The target is the DUF3304 domain-containing protein from Amantichitinum ursilacus.

Target sequence: MFFCISNRVLQSALLGMLAMSLAACGHGAGNAFNSDKFTPTPVVPINHTTAGLNWMKVNGGAGTGCCVMLPNQWRPGLKATIEWETDPAPREKVKKVPSGGAFDEDAWKAHEAKFGSHKAVVDIPQYPDNTTCKLQVHLLTCSRVKVTTTCLRYDDPDYPIQEPEDVPEPKSCSGVKP

Starting binder sequence: DELERFQKIFKISSQLSNLAELILDFDDFEDSKDKVRRMYKKVVGDDKEILEEIFDEFWEGFKKEKGLK

Modelled complex:
Amino acid sequence: MFFCISNRVLQSALLGMLAMSLAACGHGAGNAFNSDKFTPTPVVPINHTTAGLNWMKVNGGAGTGCCVMLPNQWRPGLKATIEWETDPAPREKVKKVPSGGAFDEDAWKAHEAKFGSHKAVVDIPQYPDNTTCKLQVHLLTCSRVKVTTTCLRYDDPDYPIQEPEDVPEPKSCSGVKP
Amino acid sequence: DELERFQKIFKISSQLSNLAELILDFDDFEDSKDKVRRMYKKVVGDDKEILEEIFDEFWEGFKKEKGLK
């Protein structure tokens, strides 16, 4: 949890509340969720498309960064359900209200109507018992996803997934394999 | 109860920071605030009330950390 929080949050004027949260994390989360059966594992999205990534969920968990709960012992058939939303025109200028503070609601809805909704269910590759480094989620065109549990960085020559970068979404995905 | 509320605030702040990092475009930073708020509402469950209470303070802290006004 705290390993996912940047120094940016710590530099806000919330230092007193942060100290209480450290104590609270040791109280509640350590007892119930840090059982011998599961480890909170960082989630990293890797977007191979030219569309913007609005958000991603793994197994119903909100957000990226932290965390998906993986069993300490991997088993065959372990799945990740990946849900995500894309913006095909992430640099489109959206009209604002005359006061300049917010988007015009009709203009935002027109922009939002272009978003893509995506879902994939994939096998989680084997990882050694009690060794979860991170779940790296490669988002491809046509709702395709590949995941890896490797501890290697993406620039490692032995990294298990090689897919092209900056691939535009095709107009049609018929005949594309999942 | 007070402890539970602080725990929720820190959870939401962490998730907002991660989402803001995902969405942030320095060329469109002023627009990013409204985008981050709208996208997070789609993923936040029963904590929408807390989000509305803390979002402006979160965003000002996030801007300051990024070296912006």

Every structure and outcome here is a computed prediction, untested by experiment.

Problem: The starting binder is the current lead. Does R38F improve its predicted affinity?

Solution: No, it drops sharply. On the binder's second helix, R38 forms a salt bridge with the target's E105 and rests against its W108. Phenylalanine leaves no reliable pose, probably because it cannot pair with the acid.

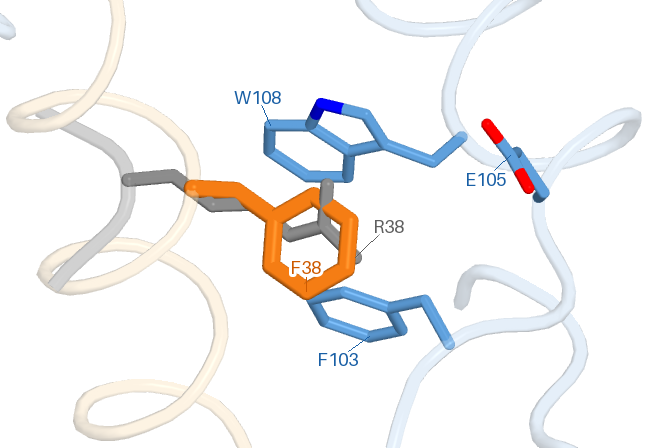
R38F near the target's F103, E105 and W108, with the old side chain gray, the new one orange and target residues blue. Only one of the repeated predictions is pictured each time, with dashes for its possible hydrogen bonds; the text counts only contacts that most of the models share.

Problem: Is F62W a predicted help, a hindrance, or neither?

Solution: Neither, really. Neither ring makes lasting target contact from the binder's third helix. The pose shifts and contacts change elsewhere, to no net benefit.

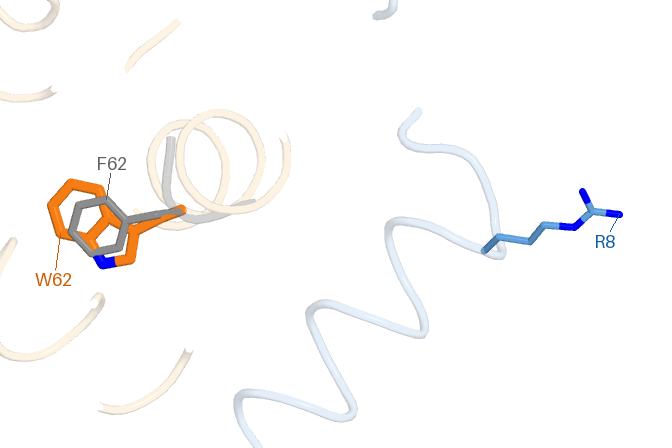
F62W, with the target's R8.

Problem: Which way, if any, does L22Y move predicted binding?

Solution: Downward. L22, on the binder's first helix, packs against L53 in a target strand. Tyrosine meets the target's P45 instead, in a shifted pose, suggesting that a larger, more polar group suits this hydrophobic spot less well.

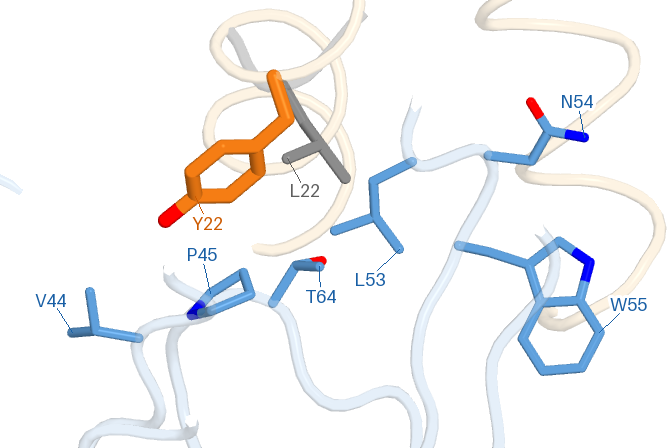
L22Y among target residues including P45, L53 and W55.

Problem: True or false: E21P is predicted to bind less tightly than the current lead.

Solution: True. Neither residue holds on to the target, but proline lacks the backbone hydrogen that a helix needs. It may distort the binder's first helix, which would fit the altered pose.

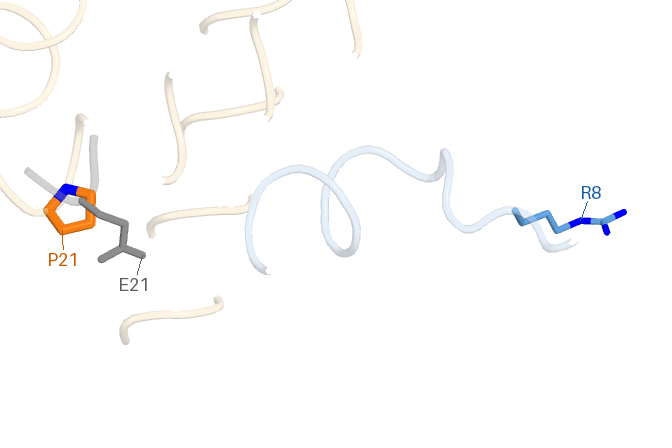
E21P, with the target's R8.

Problem: Does Q15G improve predicted affinity?

Solution: No, it holds steady. Q15, on the binder's first helix, only grazes the target's A62, so glycine apparently gives up little in losing that touch.

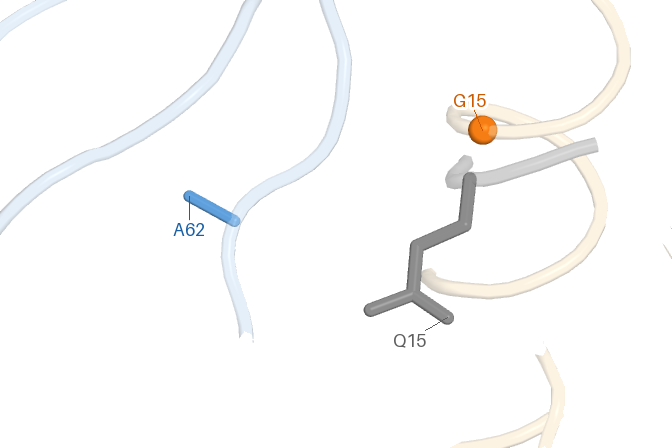
Q15G beside the target's A62.

Problem: What is the predicted verdict on E65R?

Solution: Neither help nor hindrance. On the binder's third helix, glutamate has no stable target contact, while arginine reaches the target's C4. The pose shifts and the binder's F6 leaves the target's M17, perhaps offsetting any gain.

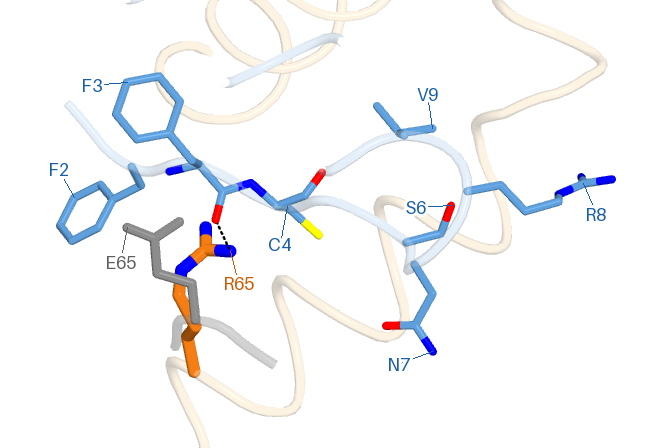
E65R near target residues including F3, C4 and R8.

Problem: In what direction, if any, does K42L move predicted binding?

Solution: Steeply downward. From the binder's second helix, K42 forms salt bridges with the target's E85 and E112. Leucine merely brushes those acids and the target's W55, so the lost positive charge is the likely cause.

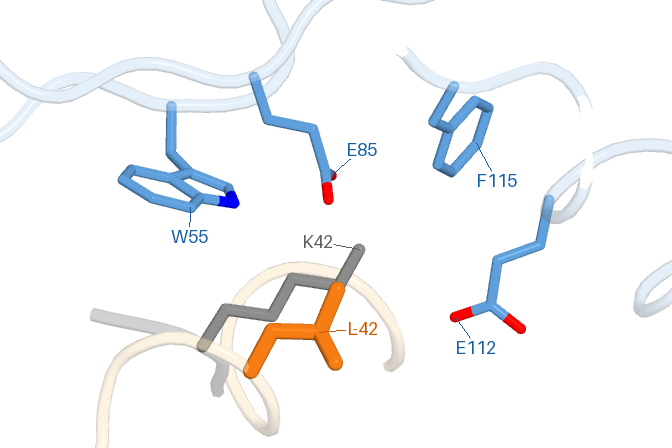
K42L with the target's W55, E85, E112 and F115.

Problem: True or false: D31Y weakens predicted binding.

Solution: False, it is roughly equal. On the binder's second helix, tyrosine keeps the aspartate's packing against the target's F103 but loses its salt bridge to the target's K96. The binder's K35 gains polar contacts with the target's N54 and D87, which may compensate.

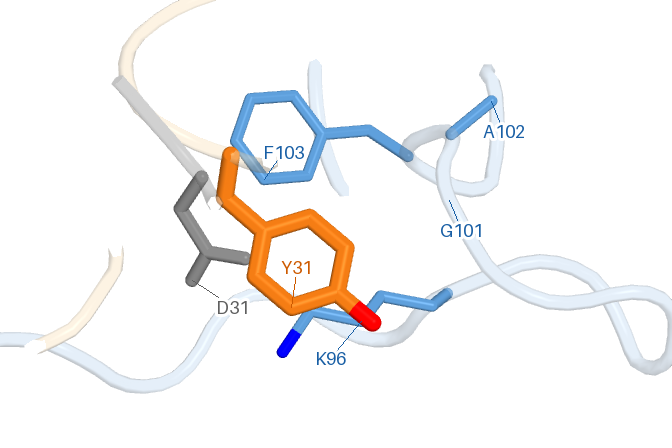
D31Y with the target's K96, G101, A102 and F103.

Problem: Does R38P raise predicted affinity?

Solution: No, it falls a long way, and no dependable pose emerges. Like phenylalanine, proline cannot replace the arginine's salt bridge to the target's E105. It may also kink the helix.

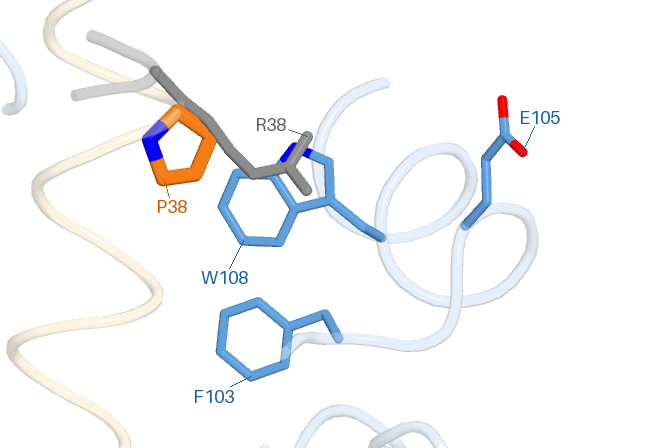
R38P with the target's F103, E105 and W108.

Problem: Is V44S expected to help, hinder, or do neither?

Solution: It helps, and this variant becomes the current lead. Neither valine nor serine, on the binder's second helix, has steady target contact. In the shifted pose, the binder's K35 hydrogen-bonds to the target's N54 and pairs with its D87, while the binder's R38 hydrogen-bonds to the target's F103 backbone. Yet D31Y made the same K35 contacts without improving, so these changes don't fully explain the gain.

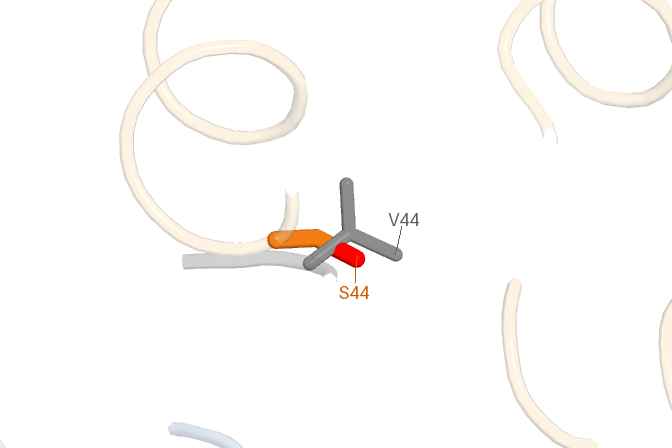
V44S, with no target residue close enough to draw.

Problem: Where does Q15K send predicted binding, relative to the new lead?

Solution: It stays put. Lysine skims the target's A62 just as glutamine does, so little changes and the lead keeps Q15.

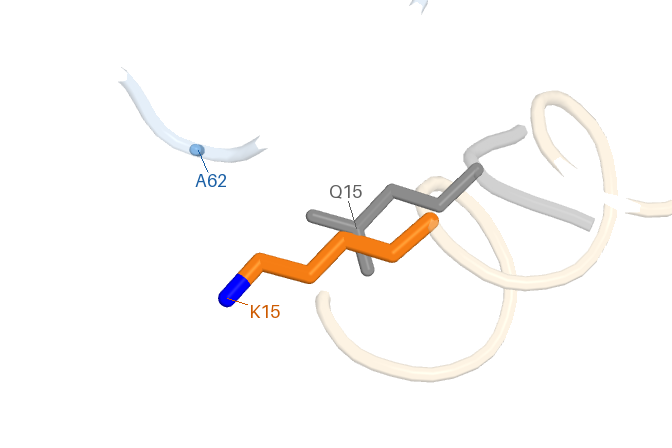
Q15K beside the target's A62.

Problem: True or false: F26Y is predicted to bind less tightly than the current lead.

Solution: False, the two are about level. F26, on the binder's first helix, lies against the target's N47, G52 and P90. Tyrosine keeps the G52 contact and hydrogen-bonds to N47 but loses P90, apparently an even trade.

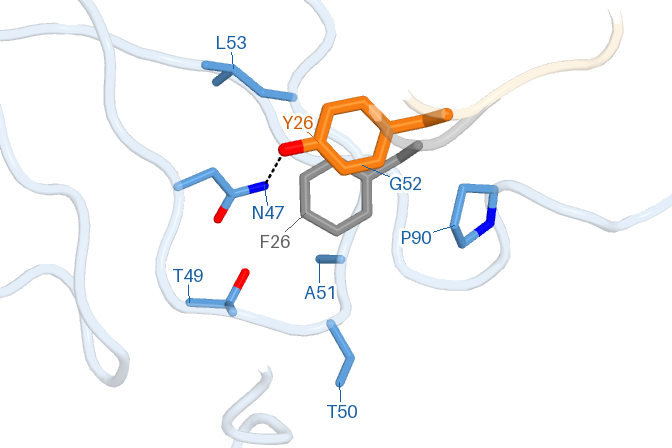
F26Y among target residues including N47, G52 and P90.

Problem: Does D27L improve predicted affinity?

Solution: Yes, and it joins V44S in the current lead. In the loop after the binder's first helix, D27 touches the target's P90 but sits near the target's D87, another negative charge. Leucine removes that likely repulsion and packs against the target's R91. The binder's F26, D31 and K35 also gain packing with the target's R91, K93 and F103 respectively, though the binder's R38 loses its hydrogen bond to F103.

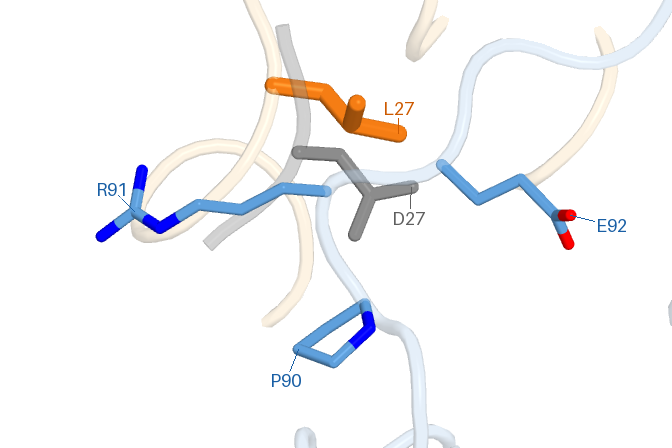
D27L with the target's P90, R91 and E92, the old binder laid onto the new pose.

Problem: On this lead, is Q15K a predicted help, a hindrance, or neither?

Solution: A major hindrance. The binder's Q15 now hydrogen-bonds to the backbone of the target's A62. Lysine loses that bond, the pose moves, and the binder's N18, R38 and V43 each lose contact with a target partner. The edit was probably harmless earlier because glutamine was not yet making this bond.

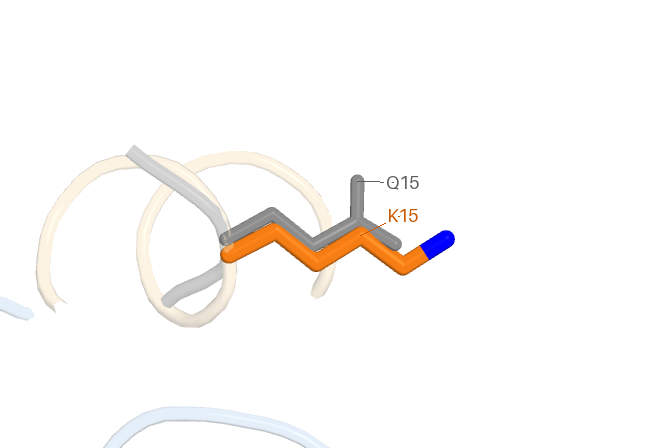
Q15K, with the old binder laid onto the new pose and no target residue close enough to draw.

Problem: Which way, if any, does V43H move predicted binding?

Solution: Neither way. V43, on the binder's second helix, packs against the target's W55, and its backbone hydrogen-bonds to the target's K57. Histidine keeps the W55 contact and bonds to the target's E85 instead, a seemingly balanced exchange.

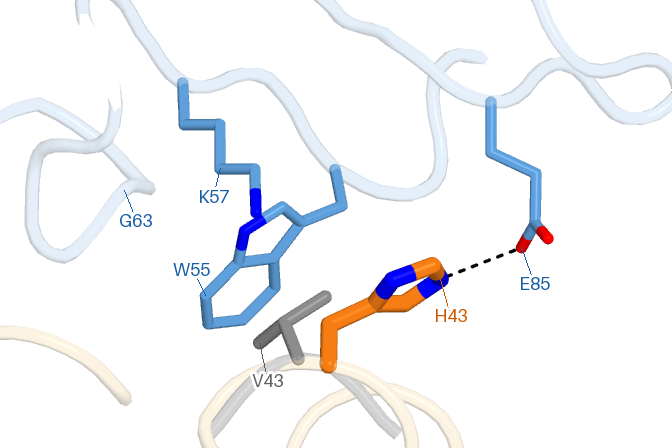
V43H with the target's W55, K57, G63 and E85.

Problem: True or false: V43M lowers predicted affinity.

Solution: True, and by a lot. Valine's contacts with the target's W55 and K57 give way to no trustworthy pose. Since histidine is tolerated, size alone is an unlikely cause, and the contacts leave the reason open.

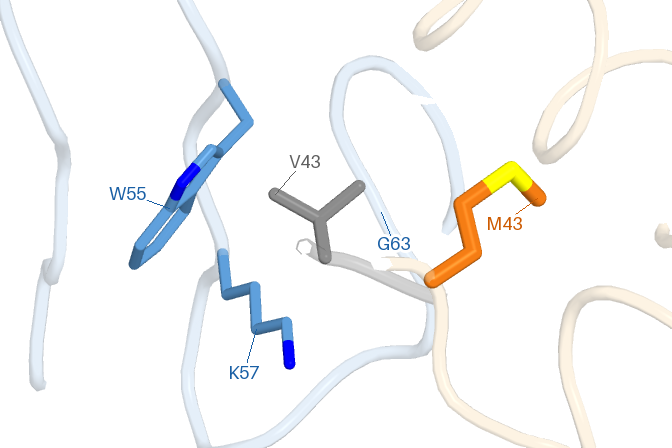
V43M with the target's W55, K57 and G63.

Problem: Does D34V strengthen predicted binding?

Solution: No, it weakens greatly, with no convincing pose. D34, on the binder's second helix, nestles against the target's A102 and F103 and hydrogen-bonds to the F103 backbone. Valine's side chain cannot hydrogen-bond and is less at home in a helix, and either could matter.

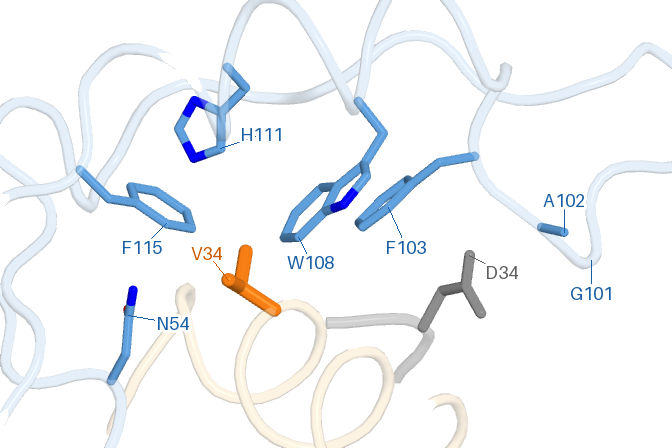
D34V, laid onto the earlier design's pose, among target residues including A102, F103 and W108.

Problem: What is the predicted verdict on K11E?

Solution: A severe hindrance. K11, on the binder's first helix, has no persistent target contact, while glutamate touches the target's N59 in a different pose altogether. Reversing the charge may disfavor the earlier arrangement, but the contacts don't show why.

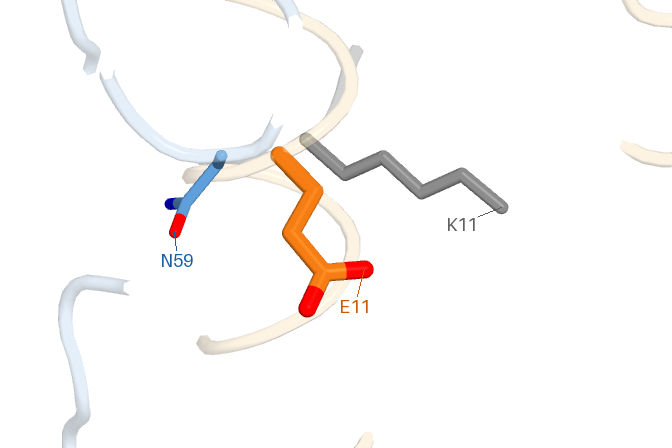
K11E with the target's N59, the old binder laid onto the new pose.

The best design carries V44S and D27L. It is predicted to bind far better than the starting binder, with a confidently modelled interface.

Final binder sequence: DELERFQKIFKISSQLSNLAELILDFLDFEDSKDKVRRMYKKVSGDDKEILEEIFDEFWEGFKKEKGLK

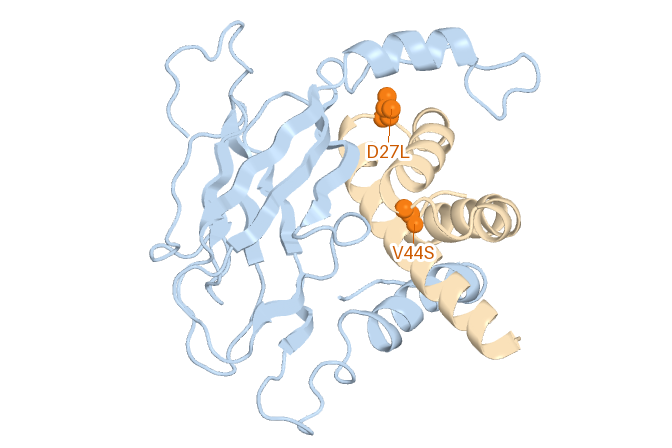
The final complex, with the target pale blue, the binder pale orange and the side chains that differ from the start as orange spheres.

The predictions favor a second helix that matches the target's charges. Binder positions 38 and 42 want long, positive side chains, with R38 facing the target's E105 and K42 facing its E85 and E112. Position 34 favors aspartate, bonded to the target's F103 backbone. The binder's K35 pairs with the target's D87, and its E30 and D31 with the target's K96, though position 31 accepted tyrosine in the starting design.

Packing fills out the modelled interface: leucine at binder position 22 against the target's L53, an aromatic ring at 26 by the target's G52, and valine or histidine at 43 against the target's W55. The predictions also prefer leucine to aspartate at binder position 27, serine to valine at 44, and glutamine at 15 once it bonds to the target's A62.

They disfavor stripping the charge from binder positions 38 or 42, putting proline in the helices, and placing glutamate at 11, tyrosine at 22, valine at 34 or methionine at 43. Edits tried on the third helix make little predicted difference.